# Changing a nanobody one step at a time against a cyclophilin-like protein

The target was a cyclophilin TM1367-like domain-containing protein from Candidatus Bathyarchaeota.

Target sequence: MAEGEFVRFLAPRSIDAIIRKLPVEGRAALYKEEVYFEIPVRLGKEKAKSTLEEGTIAFWPMGSALCIFFGKSQPYSPVNILGKITKNLKIFKKVKSGDTIKVELIS

Starting nanobody, numbered sequentially along the chain: QVQLQESGGGLVQPGGSLRLSCAASGFTDVPLPMRWYRQAPGEEREFVAFISGNAITINYADSVKGRFTISRDNGKNTLYLQMNSLKPEDTAVYFCVAWGLFIPESWGQGTQVTVSS

Predicted starting complex, target first:
């Protein structure tokens, strides 16, 4: 189990919309050091970037997906930056394509 | 590299129906989000419909809502557009488009749809 934080001022509209839908779950898509899965949220670009730091939590508008970046790989498509993984980032190295990922508020 | 091939276009009378298909091959480890666009002569390409990789998010241009239905069969890597109640203003070349998080957008060659009396 990993923990992360949303930082609302990075993408307030995206974060508010995503929080309203939590908990969410989906099937992982894995590529290099990135994991993503679809969520039932439709959003446009919001300060979207293609250069990310390790540990970034983002939303991919083109695919309606939450993304976790756990290495140095960079997306080709721009993503809305939501926050960072704060605990146990290494667990994402064990995730396989098709695994179920659940995201829920812990407070 | 994703390769896209559209089919199913043709000539139809107003009020008629057509079903377009788009076969995808190449980098397909996961279902990609896909769109239909169209382009009439002398105009810019226009968004028609979107479907997410697992089909949990779908949306349409206002001009086609209620008449067109986007769907997909991930077992066949095929995207569909069911077009009902066709109007002359739907006349265009229809393109399927795929995007990946880590690959650039890929376009098919298009299929002609002509709605004419």
């Amino acid at each position: 189990m990993a923990e992360g934080e949303f930082v609302r001022f990075l993408a307030p509209r995206s974060i508010d919309a995503i929080i309203r839908k939590l908990p969410v779950e989906g099937r992982a898509a894995l590529y290099k050091e990135e994991v993503y899965f679809e969520i039932p949220v439709r959003l446009g670009k919001e300060k979207a970037k293609s250069t990310l730091e390790e540990g970034t939590i983002a939303f991919w508008p083109m695919g309606s997906a939450l993304c976790i970046f756990f290495g140095k790989s960079q997306p080709y498509s721009p993503v809305n930056i939501l926050g960072k993984i704060t605990k146990n980032l290494k667990i994402f190295k064990k995730v396989k394509s098709g695994d179920t990922i659940k995201v829920e508020l812990i407070s | 590299q994703v390769q896209l091939q559209e089919s199913g276009g043709g000539l139809v009378q107003p009020g008629g129906s057509l079903r377009l298909s788009c076969a995808a091959s190449g980098f397909t480890d996961v279902p990609l989000p896909m769109r239909w666009y169209r382009q009439a002569p002398g105009e810019e390409r226009e968004f028609v419909a979107f479907i997410s990789g697992n089909a949990i998010t779908i949306n349409y241009a206002d001009s086609v809502k209620g008449r067109f239905t986007i769907s997909r069969d991930n077992g066949k890597n095929t995207l569909y557009l069911q077009m009902n109640s066709l109007k002359p203003e739907d006349t265009a070349v229809y393109f399927c488009v795929a995007w990946g998080l880590f690959i650039p957008e890929s376009w098919g060659q298009g299929t002609q749809v002509t709605v004419s009396s």

Every structure and binding outcome here is a prediction, with no laboratory measurement behind it.

## The nanobody's CDR3 and CDR2 loops

The first step, P104E in the nanobody's CDR3, was predicted to be harmful. It traded a rigid proline for a flexible, negatively charged residue. Neither version could be placed reliably on the target, so contacts offered no explanation. The starting design remained the parent sequence, the best so far and the basis for the next change.

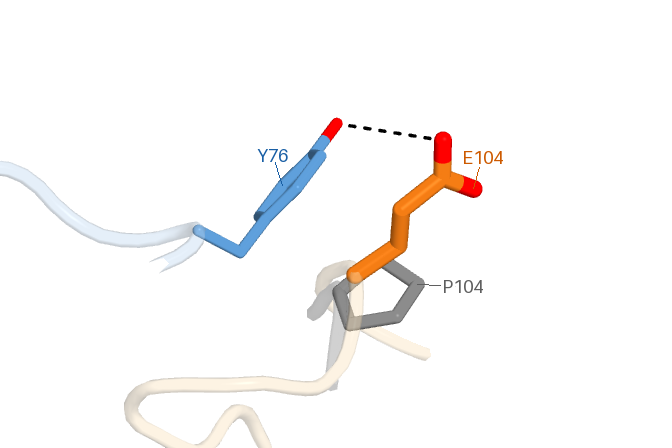
P104E beside target Y76, with the old side chain in gray, the new one in orange and target residues in blue. These views use one predicted model apiece and draw its polar contacts as dashes; some don't hold up in repeat predictions, and the text doesn't count them.

N59Q, in CDR2, was predicted to be harmless but brought no gain. Glutamine offered the same amide group on a longer arm, and the binding geometry stayed uncertain. N59 was retained.

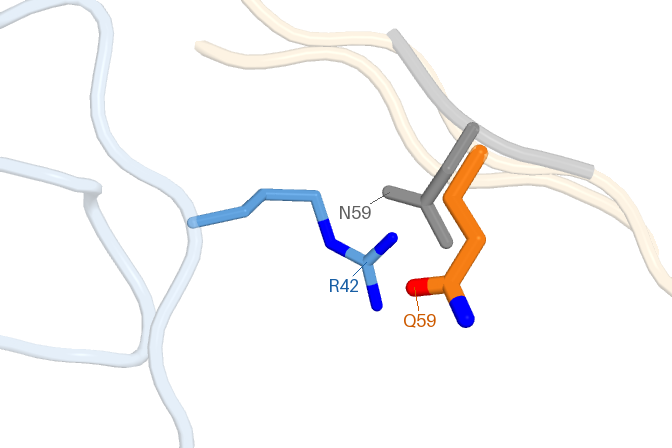
N59Q beside target R42.

Back in CDR3, F102I came out as harmful in the prediction. No trustworthy contacts were available before or after. Both residues are hydrophobic, so the loss of the flat aromatic ring may have mattered.

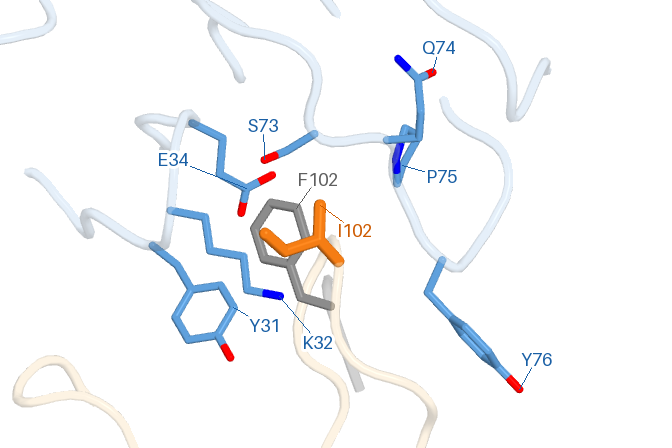
F102I among target residues including Y31, E34, Q74 and P75.

G100K and L101Y, made together in CDR3, were predicted to be harmful. They added a positive charge and a bulky ring side by side. The placement remained unresolved, and neither change could be blamed alone.

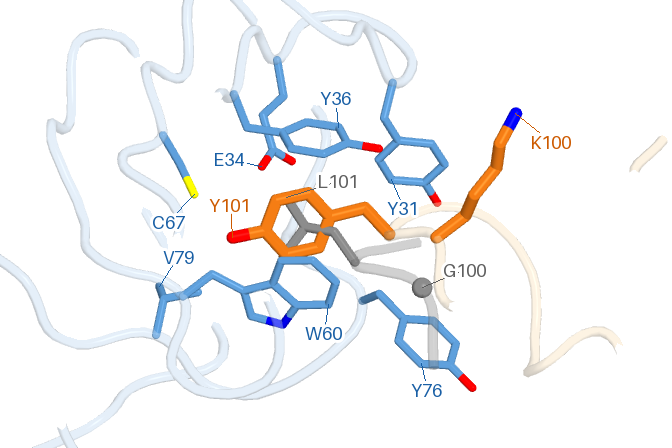
G100K and L101Y near target residues including Y31, E34, Y36 and W60.

The next CDR3 pair, I103L and P104T, was predicted to do harm. One change reshaped a hydrophobic side chain and the other removed proline's backbone constraint. Without a dependable model, their effects could not be separated.

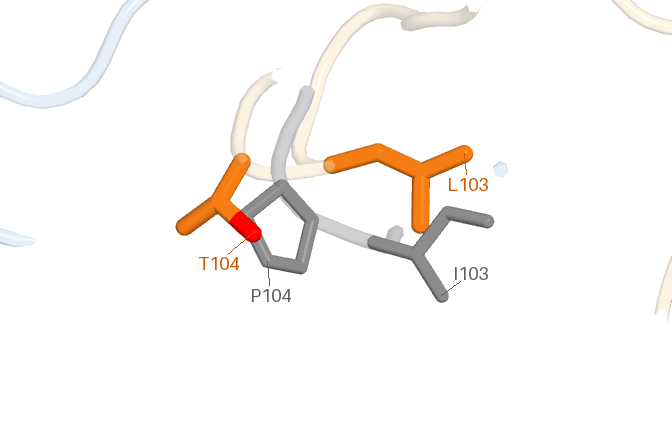
I103L and P104T, with the old binder laid onto the new pose and no target residue close enough to draw.

For L101F on its own, the prediction was harmful. The complex was again poorly defined, but both variants with a ring at this CDR3 position had now fared worse, hinting that leucine's smaller, branched shape fitted better.

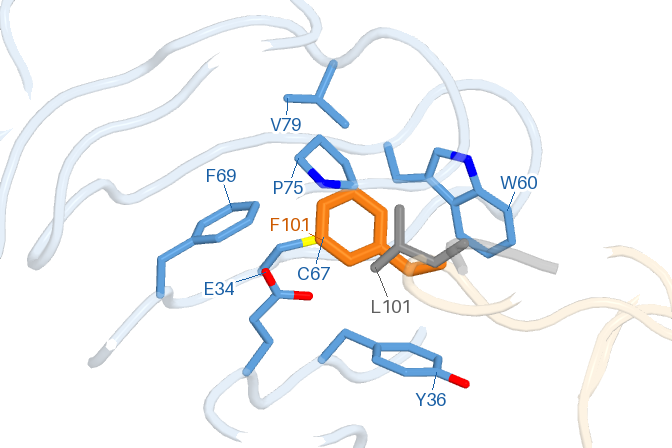
L101F among target residues including E34, Y36, W60 and P75.

## CDR2 and the target strands

G53H was predicted to be harmful. It put a ring where CDR2 had no side chain, possibly crowding or restricting the loop, although neither model was firm enough to show this. The parent sequence was still the starting design.

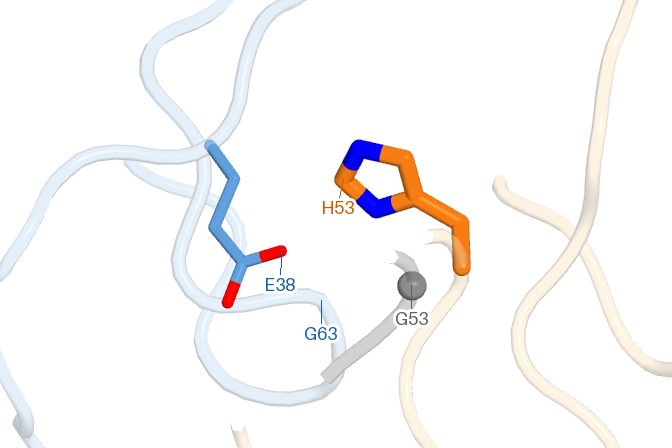
G53H near target E38 and G63.

The neighboring change, N54Y, was predicted to be helpful. With asparagine the nanobody had no settled position, whereas with tyrosine a credible interface appeared. Y54 lay against target R27 and E38, both in strands, and made a backbone hydrogen bond to E38. A broad ring can rest on the long stems of such charged side chains, which probably helped seat the loop. This variant became the parent sequence.

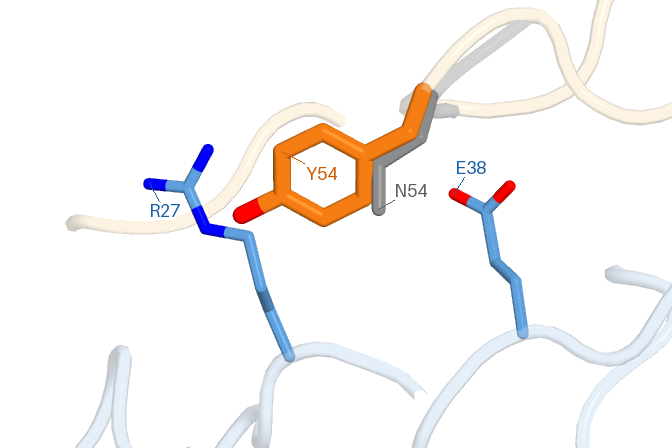
N54Y beside target R27 and E38.

On that new background, G53N was predicted to be harmful. The nanobody's G53 had made a backbone hydrogen bond to target E38, and with asparagine the whole placement became uncertain. Since histidine had also fared worse, this position seemed to need glycine's small size or backbone freedom.

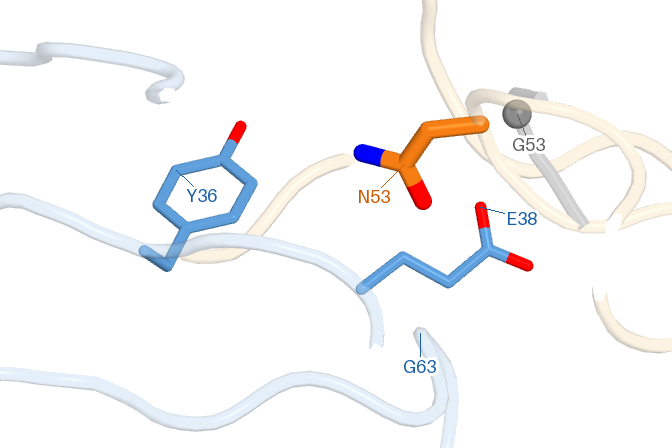
G53N near target Y36, E38 and G63.

Y54L proved harmful in the prediction. Tyrosine had covered target R27 and E38, while leucine left no clear binding arrangement. Hydrophobicity alone was apparently insufficient, and the ring's broad face was the likely advantage. Y54 stayed.

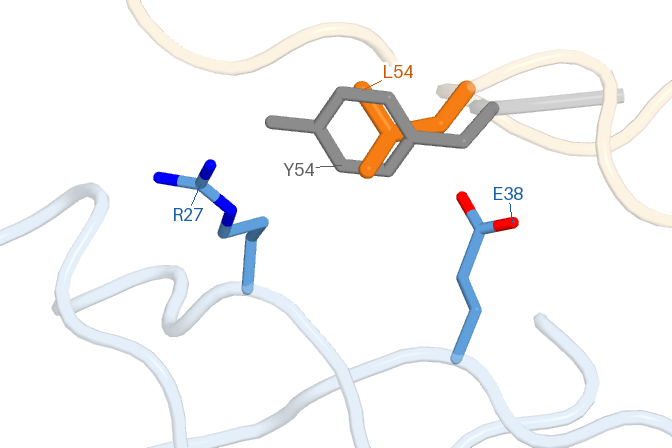
Y54L beside target R27 and E38.

## CDR3 and CDR1 at the target's tyrosine-rich surface

P104F was predicted to be harmful. In the parent sequence, the CDR3 proline rested against Y76 in a target loop, but the phenylalanine variant could not be positioned with confidence. Proline pairs well with aromatic rings and also stiffens a loop. Losing either property could account for this result and the earlier ones with glutamate and threonine.

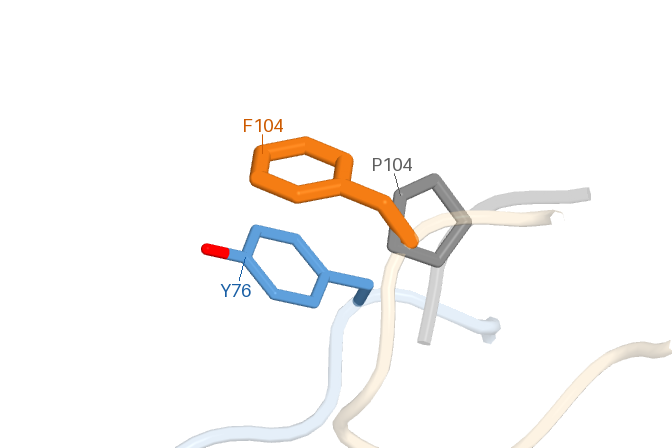
P104F beside target Y76.

In CDR1, the prediction for V30A was harmless. Valine and alanine both touched A29 in a target strand, so this contact seemed to need little bulk. With nothing gained, V30 was kept.

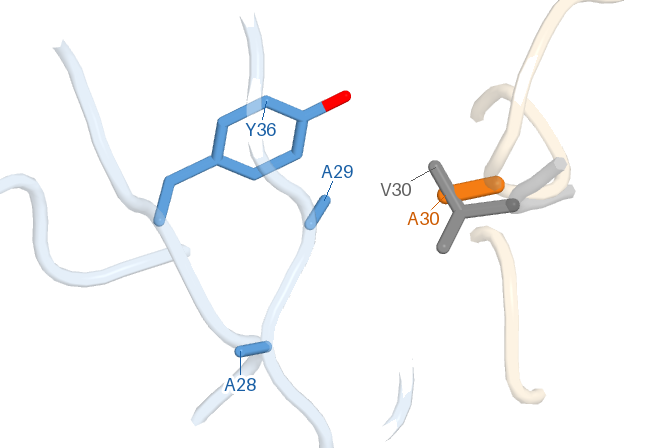
V30A near target A28, A29 and Y36.

F102Y was predicted to be harmless, neither better nor worse overall. Like phenylalanine, the CDR3 tyrosine nestled against target Y31, E34, Q74 and P75, and it added hydrogen bonds to target E34 and S73. However, the nanobody's L101 lost its contact with target Y36. That loss, or the cost of stripping water from a hydroxyl, may have offset the new bonds. Alongside F102I, this suggested that the ring was what counted. The parent sequence kept F102.

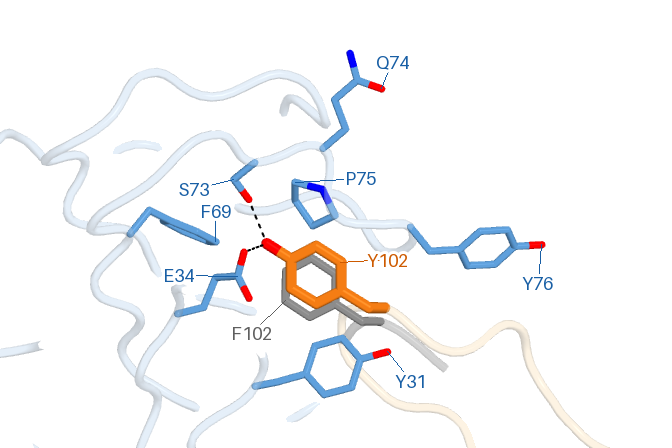
F102Y among target residues including Y31, E34, S73, Q74 and P75.

## CDR2 and CDR3 around target E38, P40 and W60

T57V, in CDR2, was predicted to be helpful. Threonine had only grazed target I39, R42 and S64, whereas valine sat against target P40 and S64. The two side chains have nearly the same shape, but valine carries a methyl in place of the hydroxyl, which probably suited the nonpolar proline ring. The change joined N54Y in the parent sequence.

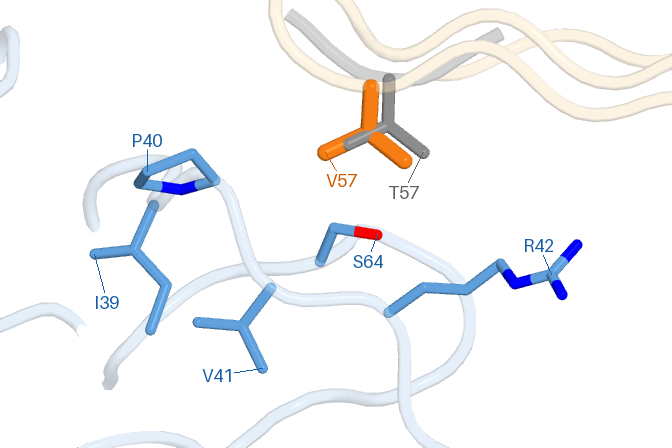
T57V near target I39, P40, R42 and S64.

S52T in CDR2 and G100L in CDR3, introduced together, were predicted to be very helpful. T52 preserved serine's hydrogen bond to target E38 and also pressed against that residue, plausibly through its extra methyl. L100, like the glycine before it, merely brushed target W60 and S77, so its direct contacts explained little, though it may have restrained the loop. Elsewhere, the nanobody's R35 gained a hydrogen bond to the backbone of target M62, while its W99 lost one. Neither change was tried alone, so the large gain belonged to the pair, and both were carried forward.

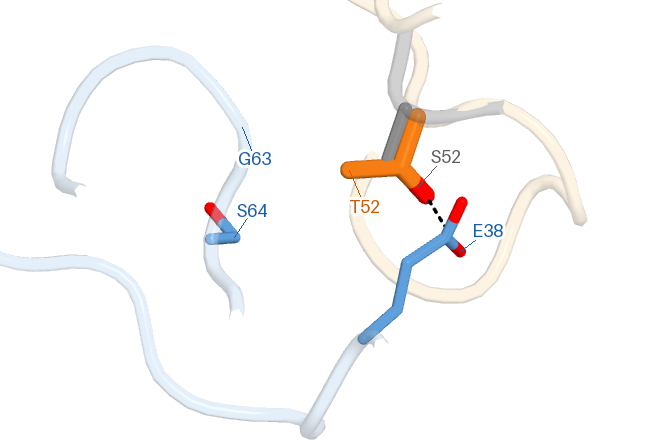
S52T near target E38, G63 and S64.

Combining Y54S in CDR2 with P104G in CDR3 was predicted to be very harmful. Y54 had rested on target R27 and E38, and P104 on target Y76. With both rings removed, the model no longer settled on an interface. The blame could not be divided, although other single replacements at each position had already done harm. Both changes were discarded.

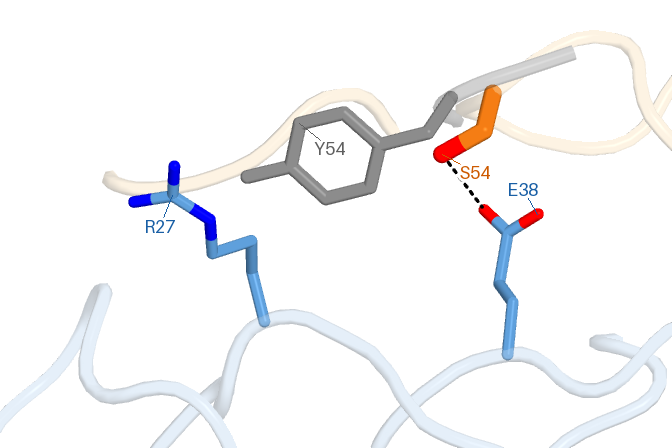
Y54S beside target R27 and E38.

## What the target favors

The best design carried S52T, N54Y, T57V and G100L. It was predicted to be far better than the start, although its modelled interface was only moderately certain.

Final nanobody: QVQLQESGGGLVQPGGSLRLSCAASGFTDVPLPMRWYRQAPGEEREFVAFITGYAIVINYADSVKGRFTISRDNGKNTLYLQMNSLKPEDTAVYFCVAWLLFIPESWGQGTQVTVSS

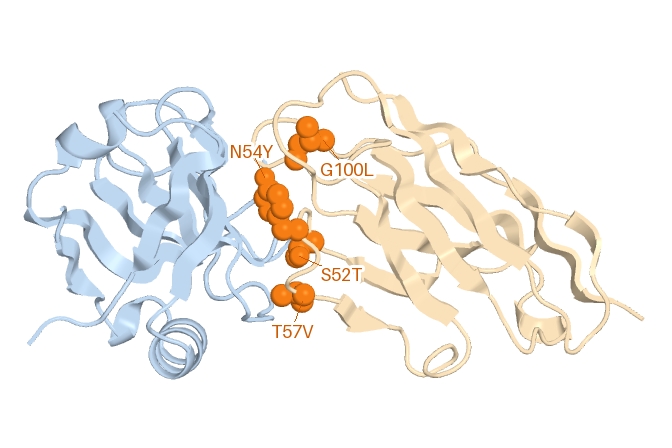
The final complex, with the target in pale blue, the binder in pale orange and side chains that differ from the start as orange spheres.

In CDR2, the predictions favored a cluster around target E38: a small hydrogen-bonding residue at 52, glycine at 53, and tyrosine at 54 reaching across to target R27. Position 57 did better with nonpolar valine than with threonine beside target P40. Threonine at 52 and leucine at 100 were supported only as a pair.

In CDR3, they favored leucine at 101, which in the final model touched target E34, Y36, W60 and P75 and made backbone-to-backbone hydrogen bonds with target Y76 and S77. Position 102 called for an aromatic ring against target Y31, E34, Q74 and P75, and position 104 for proline against target Y76. The nanobody's P33, R35, I56 and W99 also contacted the target but were never varied, while positions 30 and 59 tolerated conservative changes.

The predictions argued against adding a side chain at nanobody position 53, removing the ring at 54 or 102, putting a ring at 101, or replacing the proline at 104.